An aromatic side chain, a phenylalanine on a helix flanked by acidic residues, is the landmark of this site on a YebC/PmpR family DNA-binding transcriptional regulator from Gammaproteobacteria. The binder is an antibody Fv. All structures and binding effects described here, however plausible, are computed and not measured.

Target, possibly a single domain: NLGTDGSVAYMFEHKGQISFAPGVDEEALMDAALEAGADDVVVNDDGSIDVFTTFADFISVNEALAAAGFKGDEAEVTMIPSTTATLDLET

Starting design: VH: QVQLVESGPGRVKPSQTLSLTCTVSGDSISGIRQRWNWIRQPAGKELEWIGRIISRGGTIYNPSLKSRVTISVDRSKNEFSLTLNSVTAADTAVYFCGRRDAGQGIAYWGQGTLVTVSS VL: AIQMTQSPSTLSASVGDRVTITCRASQDIYFVLAWYQQKPGKAPKLLIYDADKLQSGVPTRFSGSGSGTEFTLTISSLQPDDFASYYCQQLLGTATFGRGTKVEIK

The two are predicted to dock like this:
Amino acid sequence: NLGTDGSVAYMFEHKGQISFAPGVDEEALMDAALEAGADDVVVNDDGSIDVFTTFADFISVNEALAAAGFKGDEAEVTMIPSTTATLDLET
Amino acid sequence: QVQLVESGPGRVKPSQTLSLTCTVSGDSISGIRQRWNWIRQPAGKELEWIGRIISRGGTIYNPSLKSRVTISVDRSKNEFSLTLNSVTAADTAVYFCGRRDAGQGIAYWGQGTLVTVSS
Amino acid sequence: AIQMTQSPSTLSASVGDRVTITCRASQDIYFVLAWYQQKPGKAPKLLIYDADKLQSGVPTRFSGSGSGTEFTLTISSLQPDDFASYYCQQLLGTATFGRGTKVEIK
Repeated sequence: NLGTDGSVAYMFEHKGQISFAPGVDEEALMDAALEAGADDVVVNDDGSIDVFTTFADFISVNEALAAAGFKGDEAEVTMIPSTTATLDLET
Repeated sequence: QVQLVESGPGRVKPSQTLSLTCTVSGDSISGIRQRWNWIRQPAGKELEWIGRIISRGGTIYNPSLKSRVTISVDRSKNEFSLTLNSVTAADTAVYFCGRRDAGQGIAYWGQGTLVTVSS
Repeated sequence: AIQMTQSPSTLSASVGDRVTITCRASQDIYFVLAWYQQKPGKAPKLLIYDADKLQSGVPTRFSGSGSGTEFTLTISSLQPDDFASYYCQQLLGTATFGRGTKVEIK
């Protein structure tokens, strides 16, 4: 629904998501992931951990985590809204 | 606005080390969604990507240059740097720094600086 | 290493022409491809990212298409400002530029 008055447009990007079961050393995983180029690390309520990457960096981050001893339970690419942009008259 | 400016010596002797700095203004280099790139272009020739660094230090390099290249970041100075060892005349080029936001291409470029490798 | 084969290397065209430039990747890069315009003495300007997404401020006569290993930049009606060199770049992990296409006045 682009182009409405005062409208907000979503920018979508493909993201990599690498999920880890509860019990992984959170601090060590977060440090390794962010140093490898991950965008975010989320600790879920059940103690599981999700590492998010851009699609372009997904493989390299996953390989770096595996080399550091963190092998994810599941890895996949999803399409996620990344930012909000106002489509208006300024450009 | 965000500006990137390359700086360094314009001339380097063969077999020595080329060192360049990209100074970033108008935004912080410390964000996690930016990739800080070096790219070069010999006169009249194609663009060649050298590598990139993220704020936390993670690097990816062009495999053809990896043995000679180091990219580093200084968050306190809002700068990132390129070191290329053992240069030859083939390394003569205009060197650009560039910012790629995650999920996009390289949208912000410096104006480039010419580095000539000569005796 | 991923190689990018860009064609043609030089293209002669007139104002108003539809211009098509292609890039081929040596392996599947999915959609992770950008297109740039470069004029002599200037830094490149981003036109397209993720194969088909138009960068802010870029005229709509520019469009991109393709996925996998085959990609196309199209200029629907060439304008005087569009005589320039164009480069594709794969951005999957490493980043490799194509060799460029120079669009010249016929």

The prefixes H: and L: mark the binder's heavy and light chains, numbered sequentially along each; unprefixed residues belong to the target. Initially, the light chain gathers around F55 and A56, while heavy-chain arginines face an acidic patch including D39 and D57.

The first step combines L:F31Y in CDR-L1, where phenylalanine lies against H14 and F55, with L:L91F in CDR-L3, where leucine grazes A56. For this variant, the interface is predicted to bind about as well as before. Tyrosine keeps both partners, L:F91 and L:V32 settle against A56, and H:R100 pairs with D57. The added contacts bring no evident benefit, and the starting sequence remains the working design.

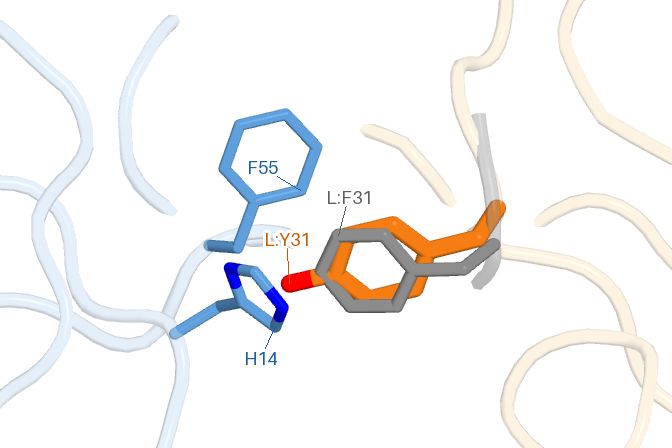
L:F31Y beside H14 and F55, with the old side chain gray, the new one orange and target residues blue. Here and below, any dashes link polar atoms that lie close in one sampled model; some don't hold up in repeat predictions, and the text doesn't count them.

The next step joins L:L91Y to H:R100Q in CDR-H3; both original residues only brush A56. If these edits were made, binding would probably be improved. L:Y91 and L:V32 now pack against A56, while H:Q100 has no lasting contact. The ring may fill space beside the alanine, but its contribution cannot be separated from the arginine's removal. Both edits enter the working design.

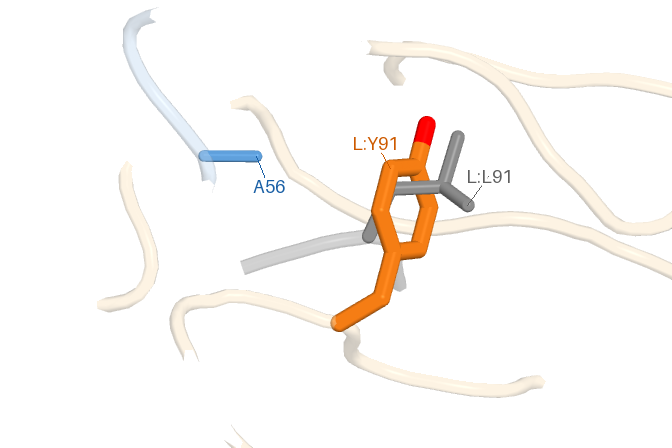
L:L91Y beside A56.

In CDR-H2, H:I54W replaces an isoleucine resting on E35 and A36, and H:R56W an arginine resting on L34 and E35. The predicted effect on binding, judged against the working design, is a reduction. H:W54 reaches G37 and D57, and H:W56 contacts L34 and G37, hydrogen-bonding to the L34 backbone. H:R35 gains a salt bridge with D39 but loses its bond to the G37 backbone, suggesting that the bulky rings disturb the fit. Neither is kept.

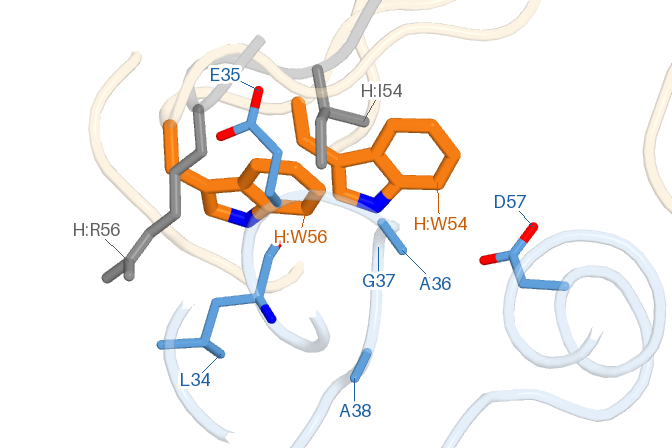
H:I54W and H:R56W with L34, E35, A36, G37, A38 and D57.

H:G58D adds a side chain to a CDR-H2 glycine that skims E35. Against the target, this variant is predicted to perform far worse than the working design. Aspartate contacts A36, but probably crowds the helix end and brings negative charge to an acidic surface. Glycine stays.

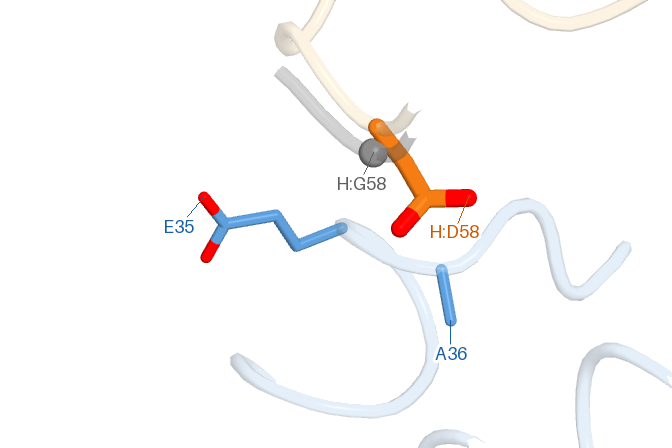
H:G58D beside E35 and A36.

H:R35L changes the CDR-H1 arginine that hydrogen-bonds to the G37 backbone and forms a salt bridge with D57. Introduced into the working design, it produces a large predicted loss in binding. No reliable pose emerges. Leucine can supply neither polar interaction, so the arginine appears to be an anchor and is retained.

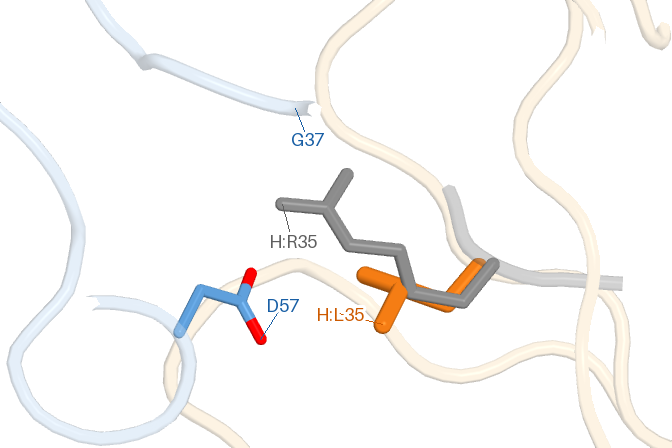
H:R35L with G37 and D57.

H:I60L alters a CDR-H2 isoleucine at the margin of contact with S60. Under this variant, interaction with the target is expected to be favoured. Leucine packs against S60, plausibly because branching farther from the backbone places its methyl groups within better reach. The edit is carried forward.

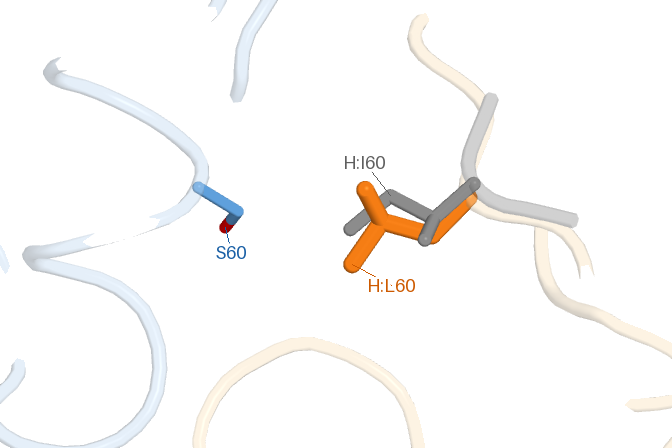
H:I60L beside S60.

One step pairs H:R52S, at a CDR-H2 arginine salt-bridged to D57, with L:G93F, at a CDR-L3 glycine whose backbone hydrogen-bonds to that of A56. For this variant, the modelled interface binds far worse. Its placement on the target is uncertain. Lost charge, added bulk near the helix, or both could be responsible, and the pair is rejected.

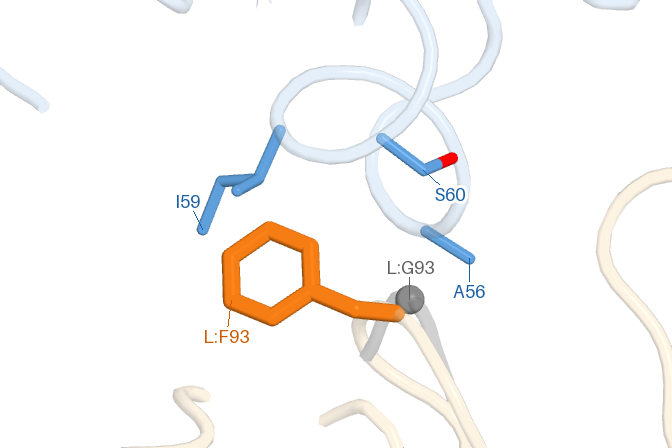
L:G93F with A56, I59 and S60, the variant laid onto the earlier design's pose.

H:G58Q and H:L60K come next. In the working design, the glycine now shares a backbone hydrogen bond with E35, and the leucine rests on S60. With these edits, binding would probably be compromised. Glutamine bonds to the A36 backbone, lysine engages D57 and S60, and H:I32 meets D39. However, the E35 bond disappears, L:Y91 leaves A56 and L:L92 leaves I59, so the new polar contacts may come at the cost of overall fit. Both edits are dropped.

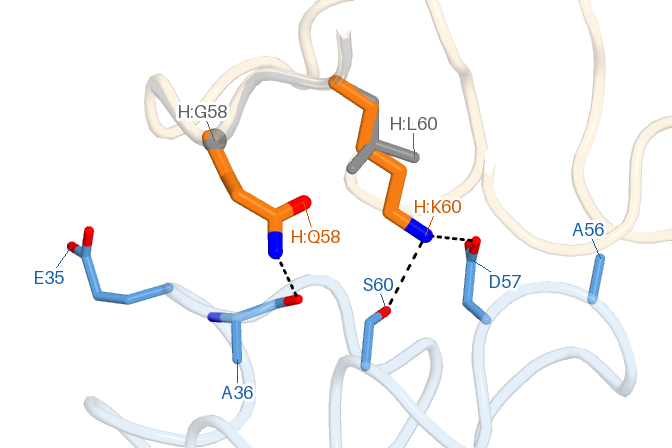
H:G58Q and H:L60K with E35, A36, A56, D57 and S60, the old binder laid onto the new pose.

H:R33N replaces a CDR-H1 arginine paired with D39, while L:F31T replaces the ring lying on H14 and F55. The computed effect on binding is a reduction. Asparagine finds no stable partner, and threonine scarcely reaches F55. Either the missing salt bridge or the missing aromatic packing could explain this, and the working design is unchanged.

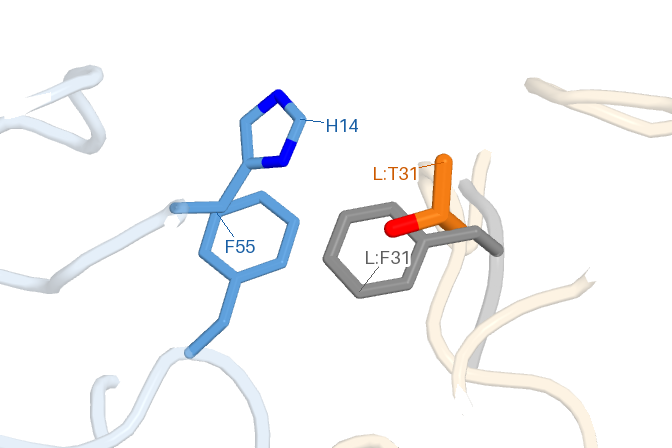
L:F31T with H14 and F55.

L:Y30E exchanges a CDR-L1 tyrosine that leans on F55. The variant is predicted to perform on par with the working design. Glutamate still contacts F55, though L:L92 loses I59. A ring seems dispensable here, but the edit offers no advantage and is not adopted.

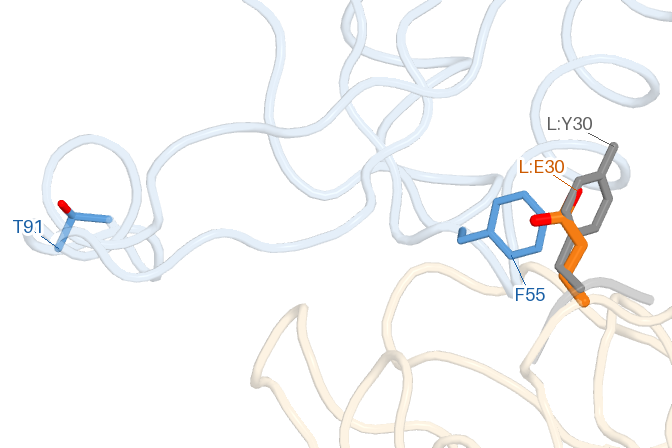
L:Y30E with F55 and T91.

H:R56Y, at the arginine lying against L34, is tested with L:Y91F, at the tyrosine covering A56. Together they produce a predicted loss in binding. H:Y56 contacts L34 and E35, and L:F91 still covers A56, so the contacts do not explain the decline. Losing the positive charge near E35 or the tyrosine hydroxyl may matter. Both are discarded.

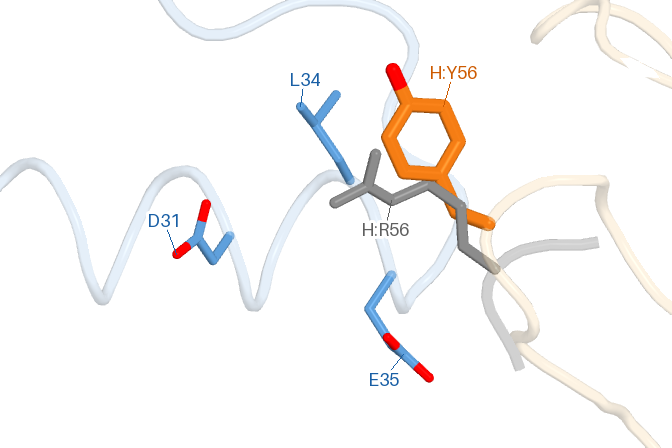
H:R56Y with D31, L34 and E35.

H:R56H changes the same arginine on L34, and H:L60E the leucine on S60. Under this variant, interaction is expected to be strongly disfavoured. Histidine and H:I54 contact E35, but glutamate hardly meets S60 and L:L92 releases I59. Removing a positive charge while adding a negative one probably suits this acidic face poorly. Neither edit is retained.

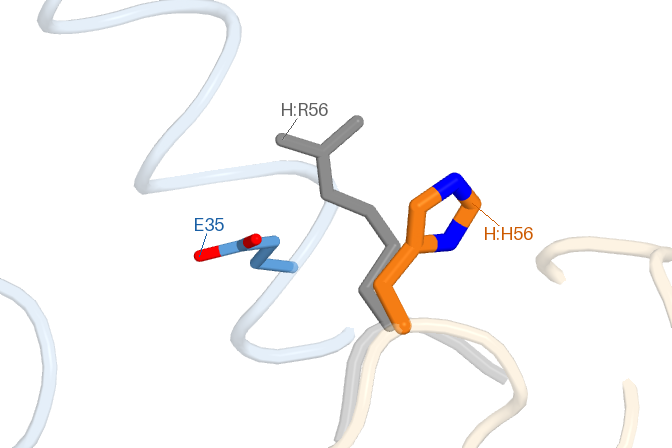
H:R56H beside E35, the old binder laid onto the new pose.

H:G58S returns to the glycine bonded to the E35 backbone. For this variant, the interface is predicted to bind worse. Serine only grazes E35 and A36, and the hydrogen bond is gone. Since even a small neutral side chain is unfavourable, the loop probably needs glycine's compactness or backbone freedom, and it keeps that residue.

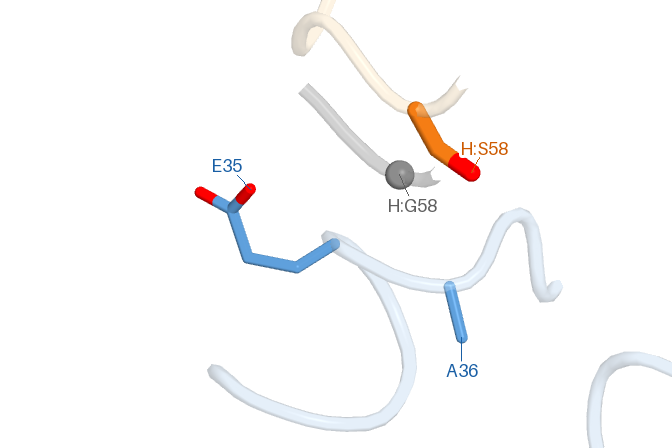
H:G58S beside E35 and A36.

H:I54T replaces an isoleucine now loosely adjoining L34 through G37, and L:L92F a CDR-L3 leucine packed against F55, A56 and I59. If both were made, binding would probably be improved. Threonine hydrogen-bonds to the E35 backbone, phenylalanine lies against F55 and I59, and H:R35 adds packing with G37. A small polar group by exposed backbone and a ring on a hydrophobic patch are both plausible contributors. The pair joins the working design.

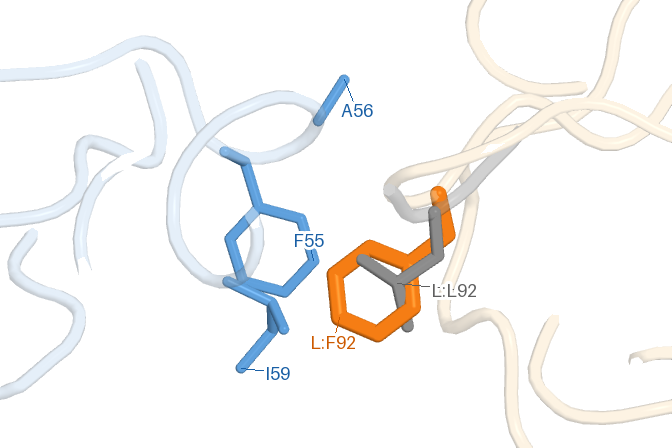
L:L92F with F55, A56 and I59.

L:G93W substitutes the glycine bonded to the A56 backbone. The predicted effect, judged against the working design, is a reduction in binding. Tryptophan spreads over I59, S60 and E63, and H:R33 moves away from the like-charged K15, but the backbone bond is lost. Close main-chain approach seems worth more than the added surface, so glycine remains.

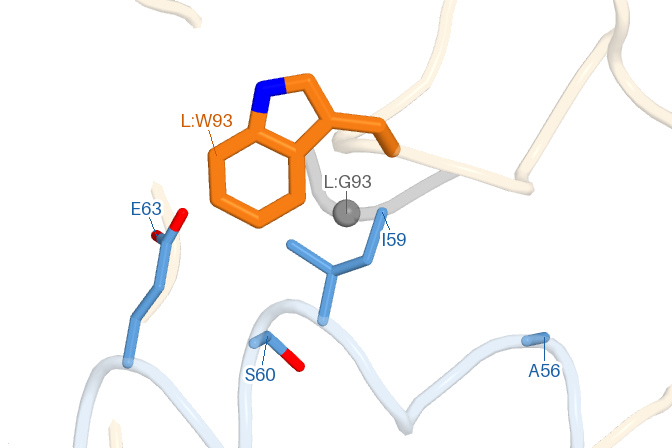
L:G93W with A56, I59, S60 and E63.

H:R52K changes an arginine now only lightly touching A36, D57 and S60, and H:L60V shortens the leucine on S60. This variant is expected to perform about as well as the working design. Lysine forms a salt bridge with D57, whereas valine largely withdraws from S60. The effects may cancel, and neither edit is taken up.

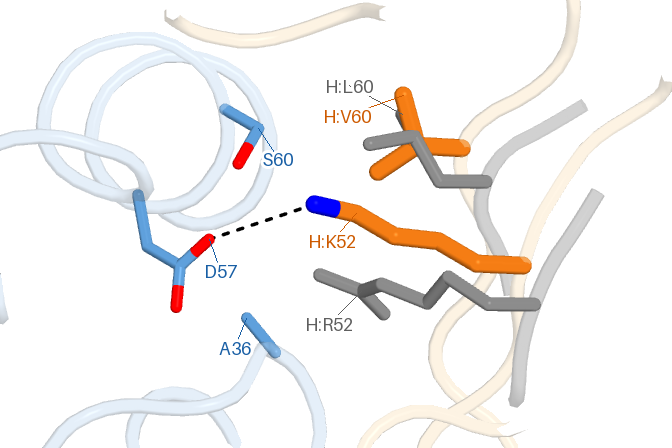
H:R52K and H:L60V with A36, D57 and S60.

The best design overall carries H:I54T, H:I60L, H:R100Q, L:L91Y and L:L92F. It is predicted to bind far better than the start, with a confidently modelled interface.

Final design: VH: QVQLVESGPGRVKPSQTLSLTCTVSGDSISGIRQRWNWIRQPAGKELEWIGRITSRGGTLYNPSLKSRVTISVDRSKNEFSLTLNSVTAADTAVYFCGRQDAGQGIAYWGQGTLVTVSS VL: AIQMTQSPSTLSASVGDRVTITCRASQDIYFVLAWYQQKPGKAPKLLIYDADKLQSGVPTRFSGSGSGTEFTLTISSLQPDDFASYYCQQYFGTATFGRGTKVEIK

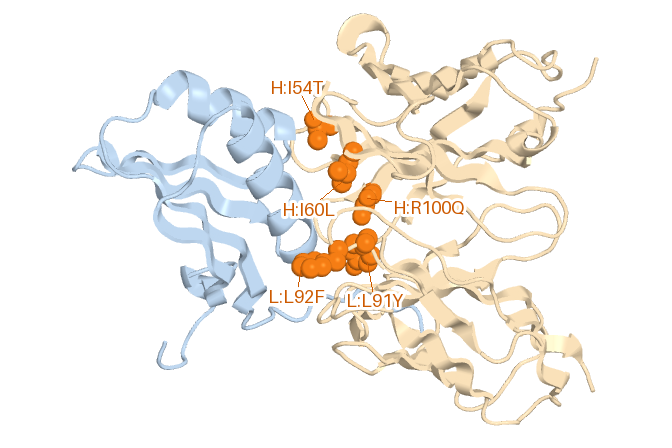
The final complex, with the target pale blue, the binder pale orange and side chains differing from the start as orange spheres.

The predictions favour a binder that covers the hydrophobic patch of F55, A56 and I59 and meets the neighbouring acids with positive charge. On the light chain, this means aromatic residues at L:31, L:91 and L:92, supported by L:V32, while L:30 is more permissive. On the heavy chain, the clearest requirement is H:R35, which engages D57 and the G37 backbone. Leucine suits H:60 against S60. Evidence from paired edits also supports arginine at H:33 facing D39, arginine at H:56 by L34 and E35, a basic residue at H:52 and threonine at H:54.

Glycine is preferred at H:58 and L:93, where the backbones come close. The changes to avoid are side chains at those positions, bulky rings at H:54 and H:56, and new acidic residues in CDR-H2. Extra contacts bring no predicted gain here when they displace a backbone hydrogen bond.